Recognition of a Paenibacillus Fur family regulator by a helical minibinder

The target, a Fur family transcriptional regulator from Paenibacillus: MPETSPASNRKNRRALQAADLERLNAMIHRLTAYGARITKQRKQTLLFFLEAPGFVSAMDVYYDLAKIYPGISYDTVYRNIRLFKELGFIEQFVYDDCVKFKMSCIHAQQEHYHLICVRCEKIISMHFEPTQLTAQLPDHFKPMQYRFDVYGHCSSCNE

The starting binder, 65 residues long: QEEKRELIRFIKDLLKELKRINPSLFKKVYREIQRQGRRNGGISIRELIRIIDMLQEILRKERRR

Folding the sequences together gives this model.
């Protein structure tokens, strides 16, 4: 199925700016600090996510990388996606029976949640102030992270 | 669970392609995959990925013929 995926991605890819390349370098440094090996495949995977105009599935990543690395296994792609999700470089979204991924927003260090339009796939990142929710947690539970998504229709898709 | 459904869909797409290219090999491979799935109440994500990589290798060999 290489013909379908490459042609679509070619027309829809966003052009990388200087800020995107700085972000790539920052992610590479974080991989090194984490103790992960810096491979050509991992760099290319991050580039794919930076170039993606919207949500992508693990299958989309696999087909794109297979154009450059024809012998790549799906296991390798899956493991790299899990690593990048763990490090916060990408975020996972689940809707309409699909698991998809997108580059994290540039403000990912702040607590945030996402509003996801299921019709046009627009994502709006919202600041989340956890004070009231933290106060409701069981005693002695130490929160490390808050993450949630809100699925609905954006103003343009809402009648 | 949505992750498993997506992997199963991918496997079905790969099997459909194999059936088109080499129907007799498809029948053999399909029977083996069914046998593996029948042995448990749920197949793991790791096993599904292994099947995907197996099918991809088979398809790579068949496309070069």

The target site has a helical part rich in tyrosine (Met59, Tyr62, Tyr63, Tyr74, Asp75, Tyr78), a loop from Pro70 to Ser73, and a strand region (Gln92, Val94, Cys98, Val99) with Asp97 in an adjoining loop. The binder meets it with helices 1 and 3. All structures and binding effects described here are computed, and none has been tested by experiment. Each mutant is compared with its parent, the best binder up to that point.

If we introduce E6D/R60I, the model predicts far looser binding. In the parent, Glu6 of helix 1 packs on target Val99 and hydrogen bonds to its backbone, while Arg60 of helix 3 only grazes the target. The mutant has no reliable pose, so neither substitution can be singled out.

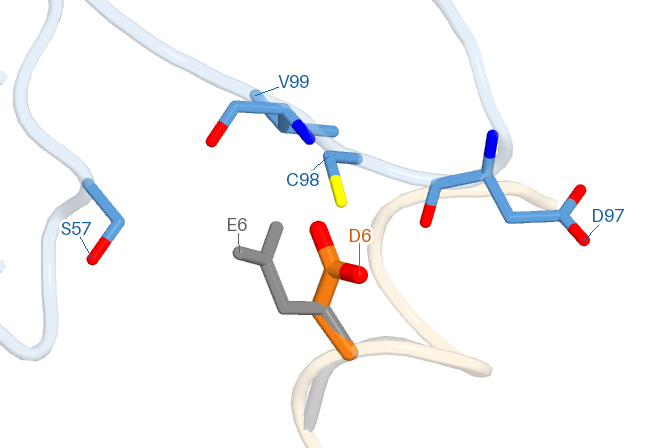
E6D overlaid on the parent pose near target Asp97, Cys98 and Val99, with the old side chain gray, the new one orange and target residues blue. These views use one predicted model apiece and draw its polar contacts as dashes; some don't hold up in repeat predictions, and the text doesn't count them.

The F10W/Q56Y mutant shows sharply reduced predicted binding. Binder Phe10 sits among target Met59, Tyr62, Tyr63 and Tyr74, and binder Gln56 hydrogen bonds to that same Tyr62. Two larger rings may crowd this patch, though the complex is too uncertain to show it.

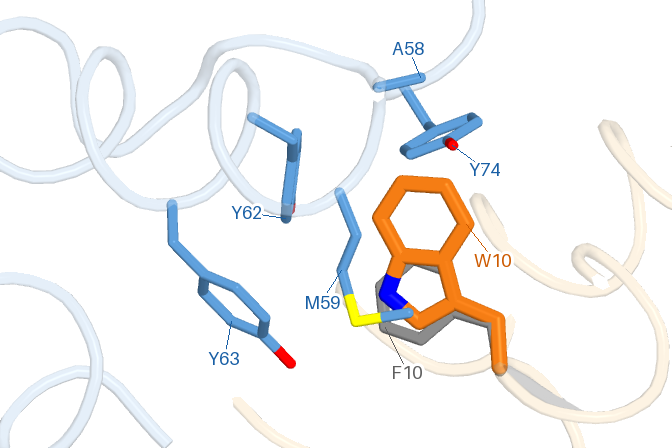
F10W overlaid on the parent pose among target Met59, Tyr62, Tyr63 and Tyr74.

With E6L/D53G introduced, computed affinity falls steeply, and no dependable pose remains. Binder Asp53, in helix 3, hydrogen bonds to the backbone of target Tyr74 and Asp75, as Glu6 does to that of Val99. Neither leucine nor glycine has a side chain able to make such bonds, and glycine may also loosen the helix.

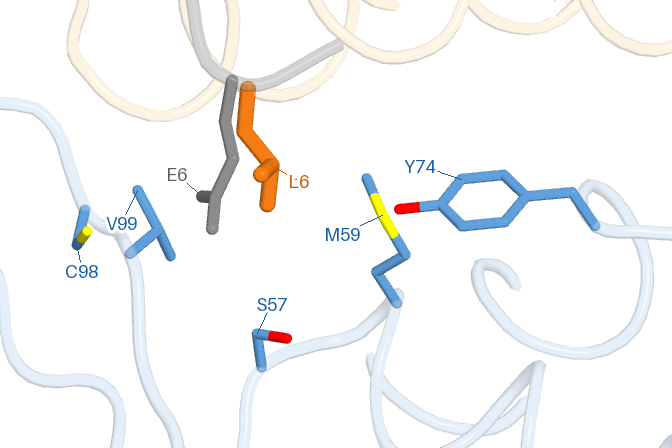
E6L beside target Met59, Cys98 and Val99.

Per the model, E3W/I49L probably lowers affinity greatly. Binder Glu3 hydrogen bonds to target Tyr78, and binder Ile49 packs against target Tyr74, Asp75 and Tyr78. Added bulk and altered branching could both disturb the fit around Tyr78, but the new arrangement is unresolved.

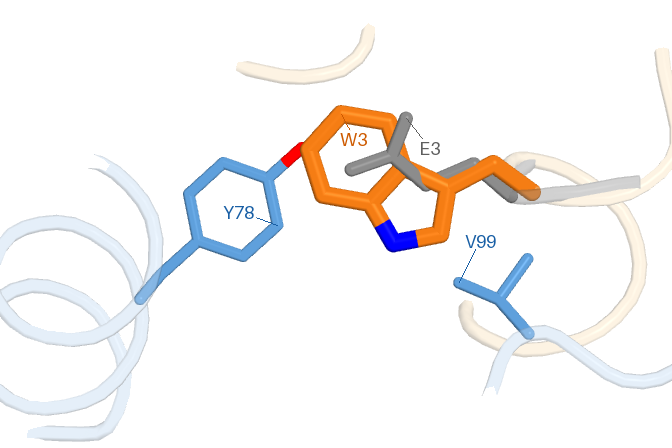
E3W overlaid on the parent pose near target Tyr78 and Val99.

For E6D/R63E, the computation gives tighter binding. The shorter binder Asp6 keeps the backbone hydrogen bond to target Val99 and adds packing on Cys98. At the end of helix 3, Glu63 touches target Met1, where Arg63 had no lasting contact. Since E6D also appears in the first mutant, its partner substitution evidently matters. This mutant becomes the parent.

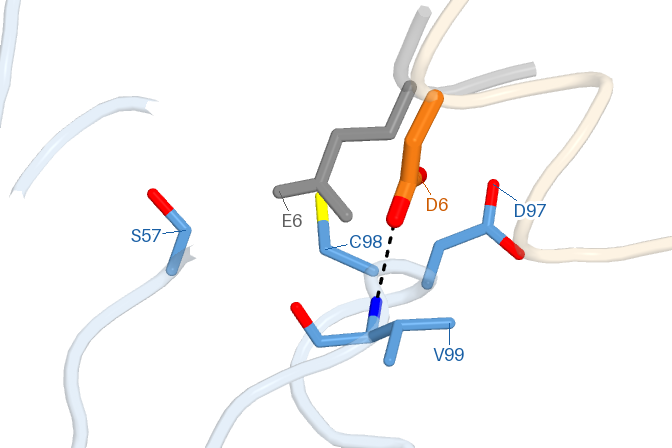
E6D beside target Asp97, Cys98 and Val99.

L14M/D53F appears highly detrimental to modeled binding, leaving the binder without a credible placement. Binder Leu14 only brushes target Tyr63. The likelier cause is D53F, which puts a large nonpolar ring where a carboxylate met the target backbone.

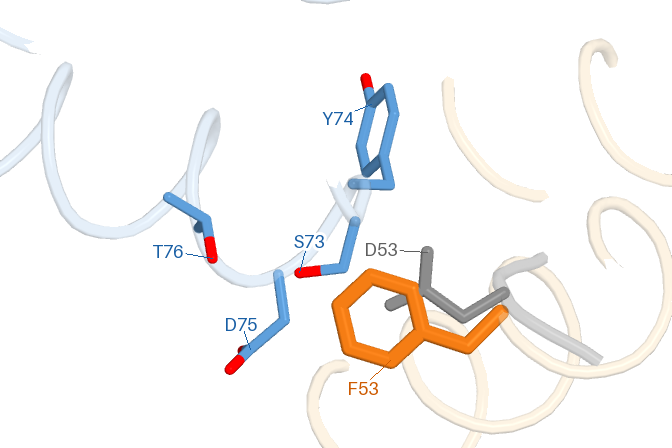
D53F overlaid on the parent pose near target Ser73, Tyr74 and Asp75.

If we introduce D6F/F10L, we can expect much looser binding. Phenylalanine at binder position 6 cannot reproduce the hydrogen bond to target Val99, and leucine at position 10 offers less surface to the target's tyrosines. The model cannot place this mutant with confidence, and the two effects are not separated.

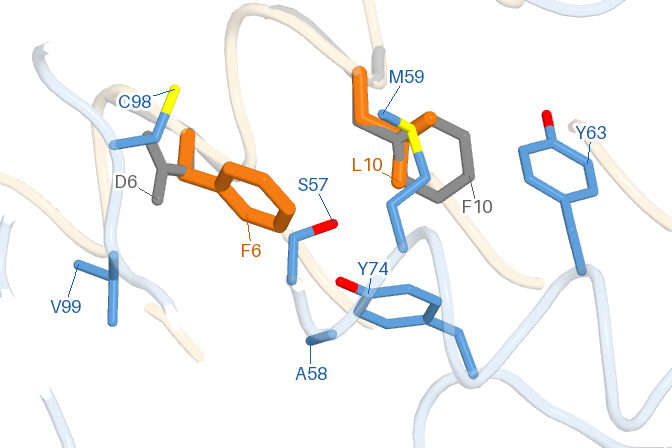
D6F/F10L overlaid on the parent pose near target Met59, Tyr63, Tyr74, Cys98 and Val99.

The R9L/R60T mutant shows greatly reduced binding in the model, with no settled pose. In the current parent, binder Arg9 forms a salt bridge with target Asp97, and binder Arg60 hydrogen bonds to target Tyr62. The replacements lack the reach and charge of arginine, which may cost an anchor on each helix.

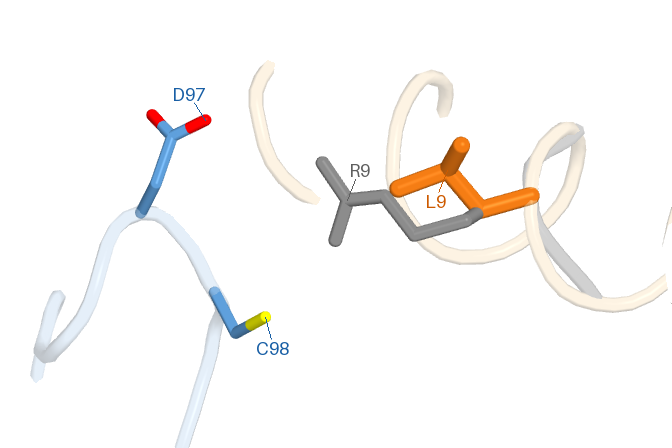
R9L overlaid on the parent pose near target Asp97 and Cys98.

With I49V/D53E introduced, predicted affinity drops sharply and the pose becomes uncertain. Both substitutions look conservative, but both face target Tyr74 and Asp75. Valine removes a carbon from the packing, and glutamate may carry its carboxylate too far for the backbone hydrogen bonds.

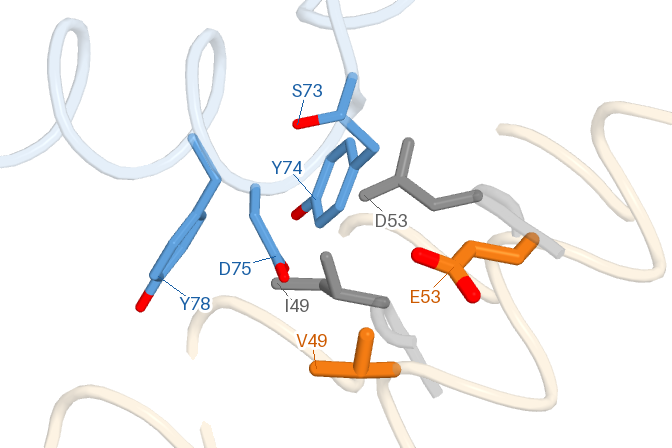
I49V/D53E beside target Ser73, Tyr74, Asp75 and Tyr78.

According to the model, E17D/I49V probably weakens binding severely. Binder Val49 still packs on target Tyr74, Asp75 and Tyr78, and Asp17 gives up only a glancing contact with target Pro2 and Glu3. These contacts do not explain so large a loss, although the recurrence of I49V casts suspicion on it.

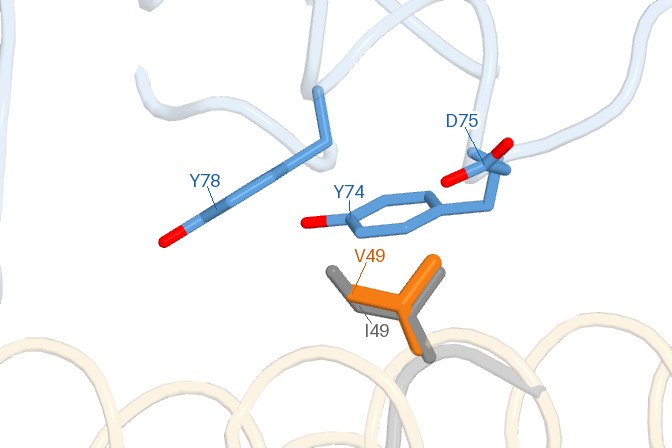
I49V against target Tyr74, Asp75 and Tyr78.

The computed result for R9F/R60V is far weaker binding, without a trustworthy pose. Again the binder loses the arginines that engage target Asp97 and Tyr62. Nonpolar replacements seem a poor match for these polar partners, though either loss could dominate.

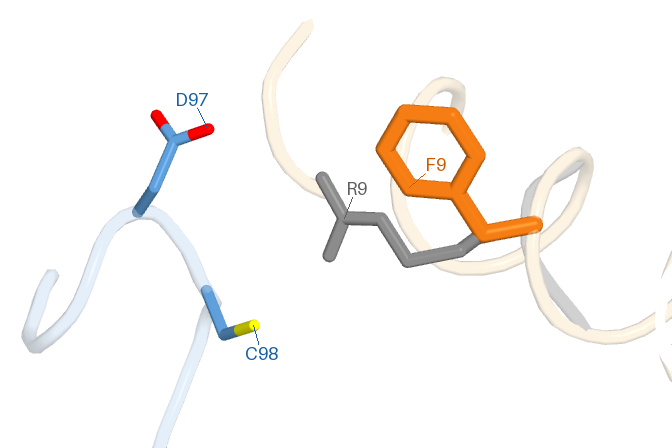
R9F overlaid on the parent pose near target Asp97 and Cys98.

R5M/R9E appears detrimental to predicted binding. Binder Arg5 and Arg9, one helical turn apart, both form salt bridges with target Asp97, and neither replacement keeps a steady contact. Glu9 also brings negative charge toward the aspartate, which may add repulsion.

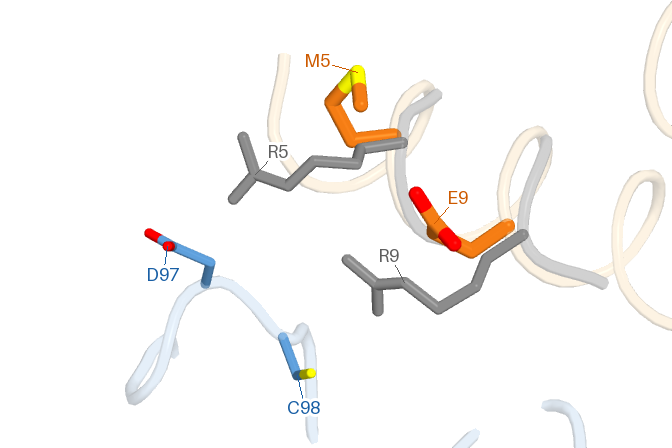
R5M/R9E near target Asp97 and Cys98.

If we introduce L7M/D13L, the model predicts tighter binding. Binder Leu7 lay against target Tyr74, whereas the flexible Met7 reaches Tyr78. Binder Asp13 had no stable partner, and Leu13 now packs on target Met59. The gain plausibly comes from extending the nonpolar face of helix 1, though either substitution could be responsible. Both pass into the new parent.

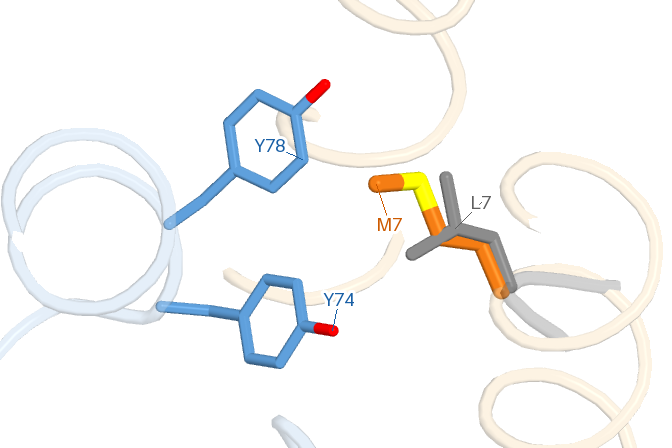
L7M beside target Tyr74 and Tyr78.

The E2P/Q56L mutant shows improved predicted binding. Binder Pro2 packs on target Val94 as Glu2 did, at the start of a helix, where proline is easily accommodated. Binder Leu56 gives up the hydrogen bond of Gln56 but still packs on target Tyr62, while binder Phe10 loses touch with that ring. Nonpolar side chains may suit both spots better. This mutant is the next parent.

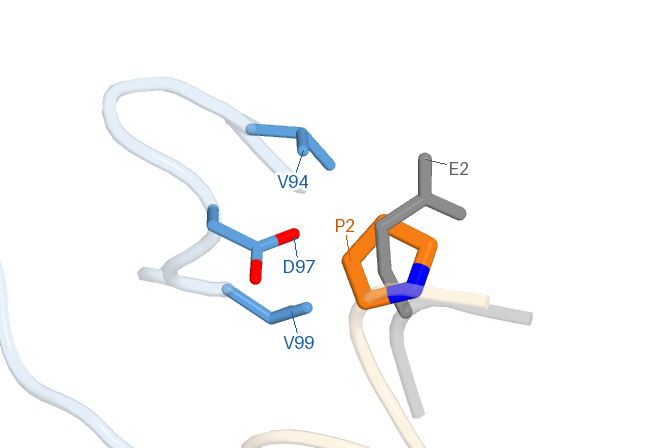
E2P near target Val94, Asp97 and Val99.

With F10L/L14M introduced, computed affinity holds about steady. Binder Leu10 keeps target Met59 and Tyr74 but loses Tyr63, as does position 14. Elsewhere, binder Glu3, Arg9 and Leu56 gain contacts with target Gln92, Cys98 and Met59, respectively, while binder Leu13 leaves Met59 and Arg60 loses its bond to the target Ile72 backbone. The parent is retained. This tolerance points to D53F and D6F as the causes of the earlier losses, although the parent then was different.

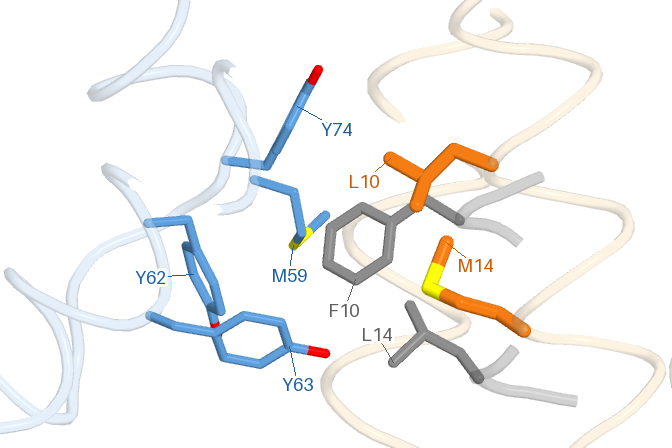
F10L/L14M near target Met59, Tyr62, Tyr63 and Tyr74.

Per the model, P2V/R5M probably leaves affinity much the same. Binder Val2 extends its packing from target Val94 to Asp97, Cys98 and Val99, while Met5 forfeits the salt bridge to Asp97. The effects may cancel, or Arg5 may be dispensable while Arg9 remains. The parent stays.

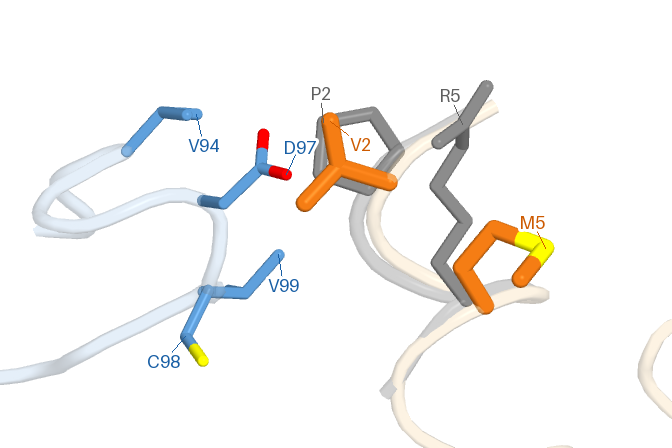
P2V/R5M near target Val94, Asp97, Cys98 and Val99.

For D6S/D53N, the computation gives weaker binding. Binder Ser6 keeps the hydrogen bond to target Val99 but no longer packs on Cys98 or Val99. Binder Asn53 still bonds to the target Tyr74 backbone but loses Asp75 and Ser73. A new contact between binder Arg9 and target Cys98 does not make up the difference. Neutral polar groups seem to do only part of the work of the two aspartates.

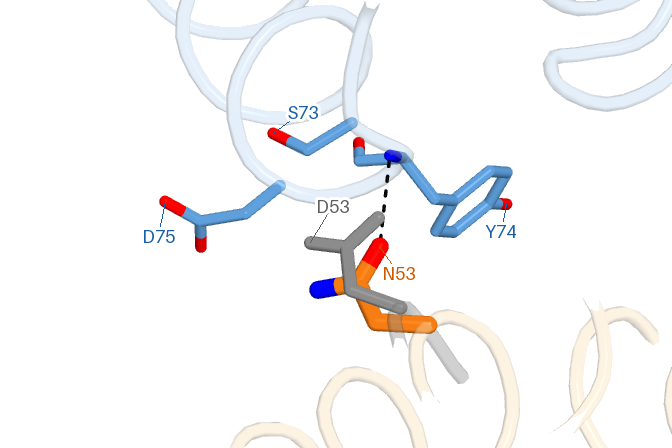
D53N beside target Ser73, Tyr74 and Asp75.

The best design carries E2P/E6D/L7M/D13L/Q56L/R63E. It has a confidently modeled interface and is predicted to bind far better than the starting binder.

Its sequence is: QPEKRDMIRFIKLLLKELKRINPSLFKKVYREIQRQGRRNGGISIRELIRIIDMLLEILRKEERR

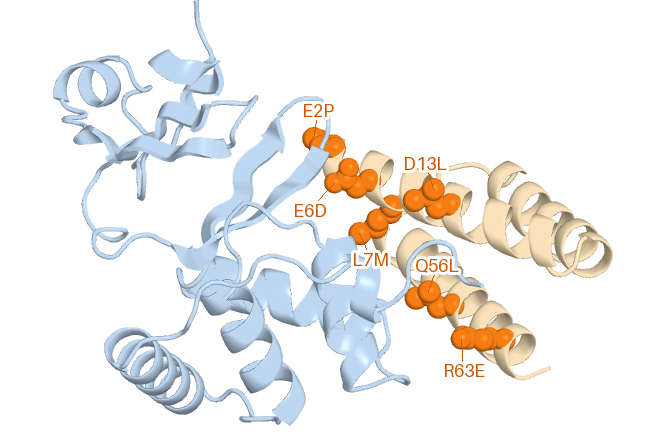
The final complex, with the target pale blue, the binder pale orange and side chains that differ from the start as orange spheres.

The predictions favor a nonpolar center bordered by well-placed polar groups. At the center, binder Met7, Ile45, Ile49 and Ile52 cover target Tyr74 and Tyr78, Phe10 and Leu13 meet target Met59, and Leu56 rests on target Tyr62. Leucine seems acceptable at binder position 10, and proline or valine at position 2 against target Val94. At the border, the model prefers aspartate at binder positions 6 and 53 to engage the target backbone at Val99 and at Tyr74 and Asp75. It also favors Arg9 opposite target Asp97 and Arg60 reaching target Tyr62 and the backbone of Pro70 and Ile72, while binder Arg5 looks more negotiable.

The predictions argue against replacing Asp53 or Ile49 even with close relatives, placing nonpolar residues at position 6, removing Arg60, stripping the positive charge that faces target Asp97, or crowding the tyrosines with larger rings. Because every mutant carries two substitutions, these preferences at single positions remain inferences.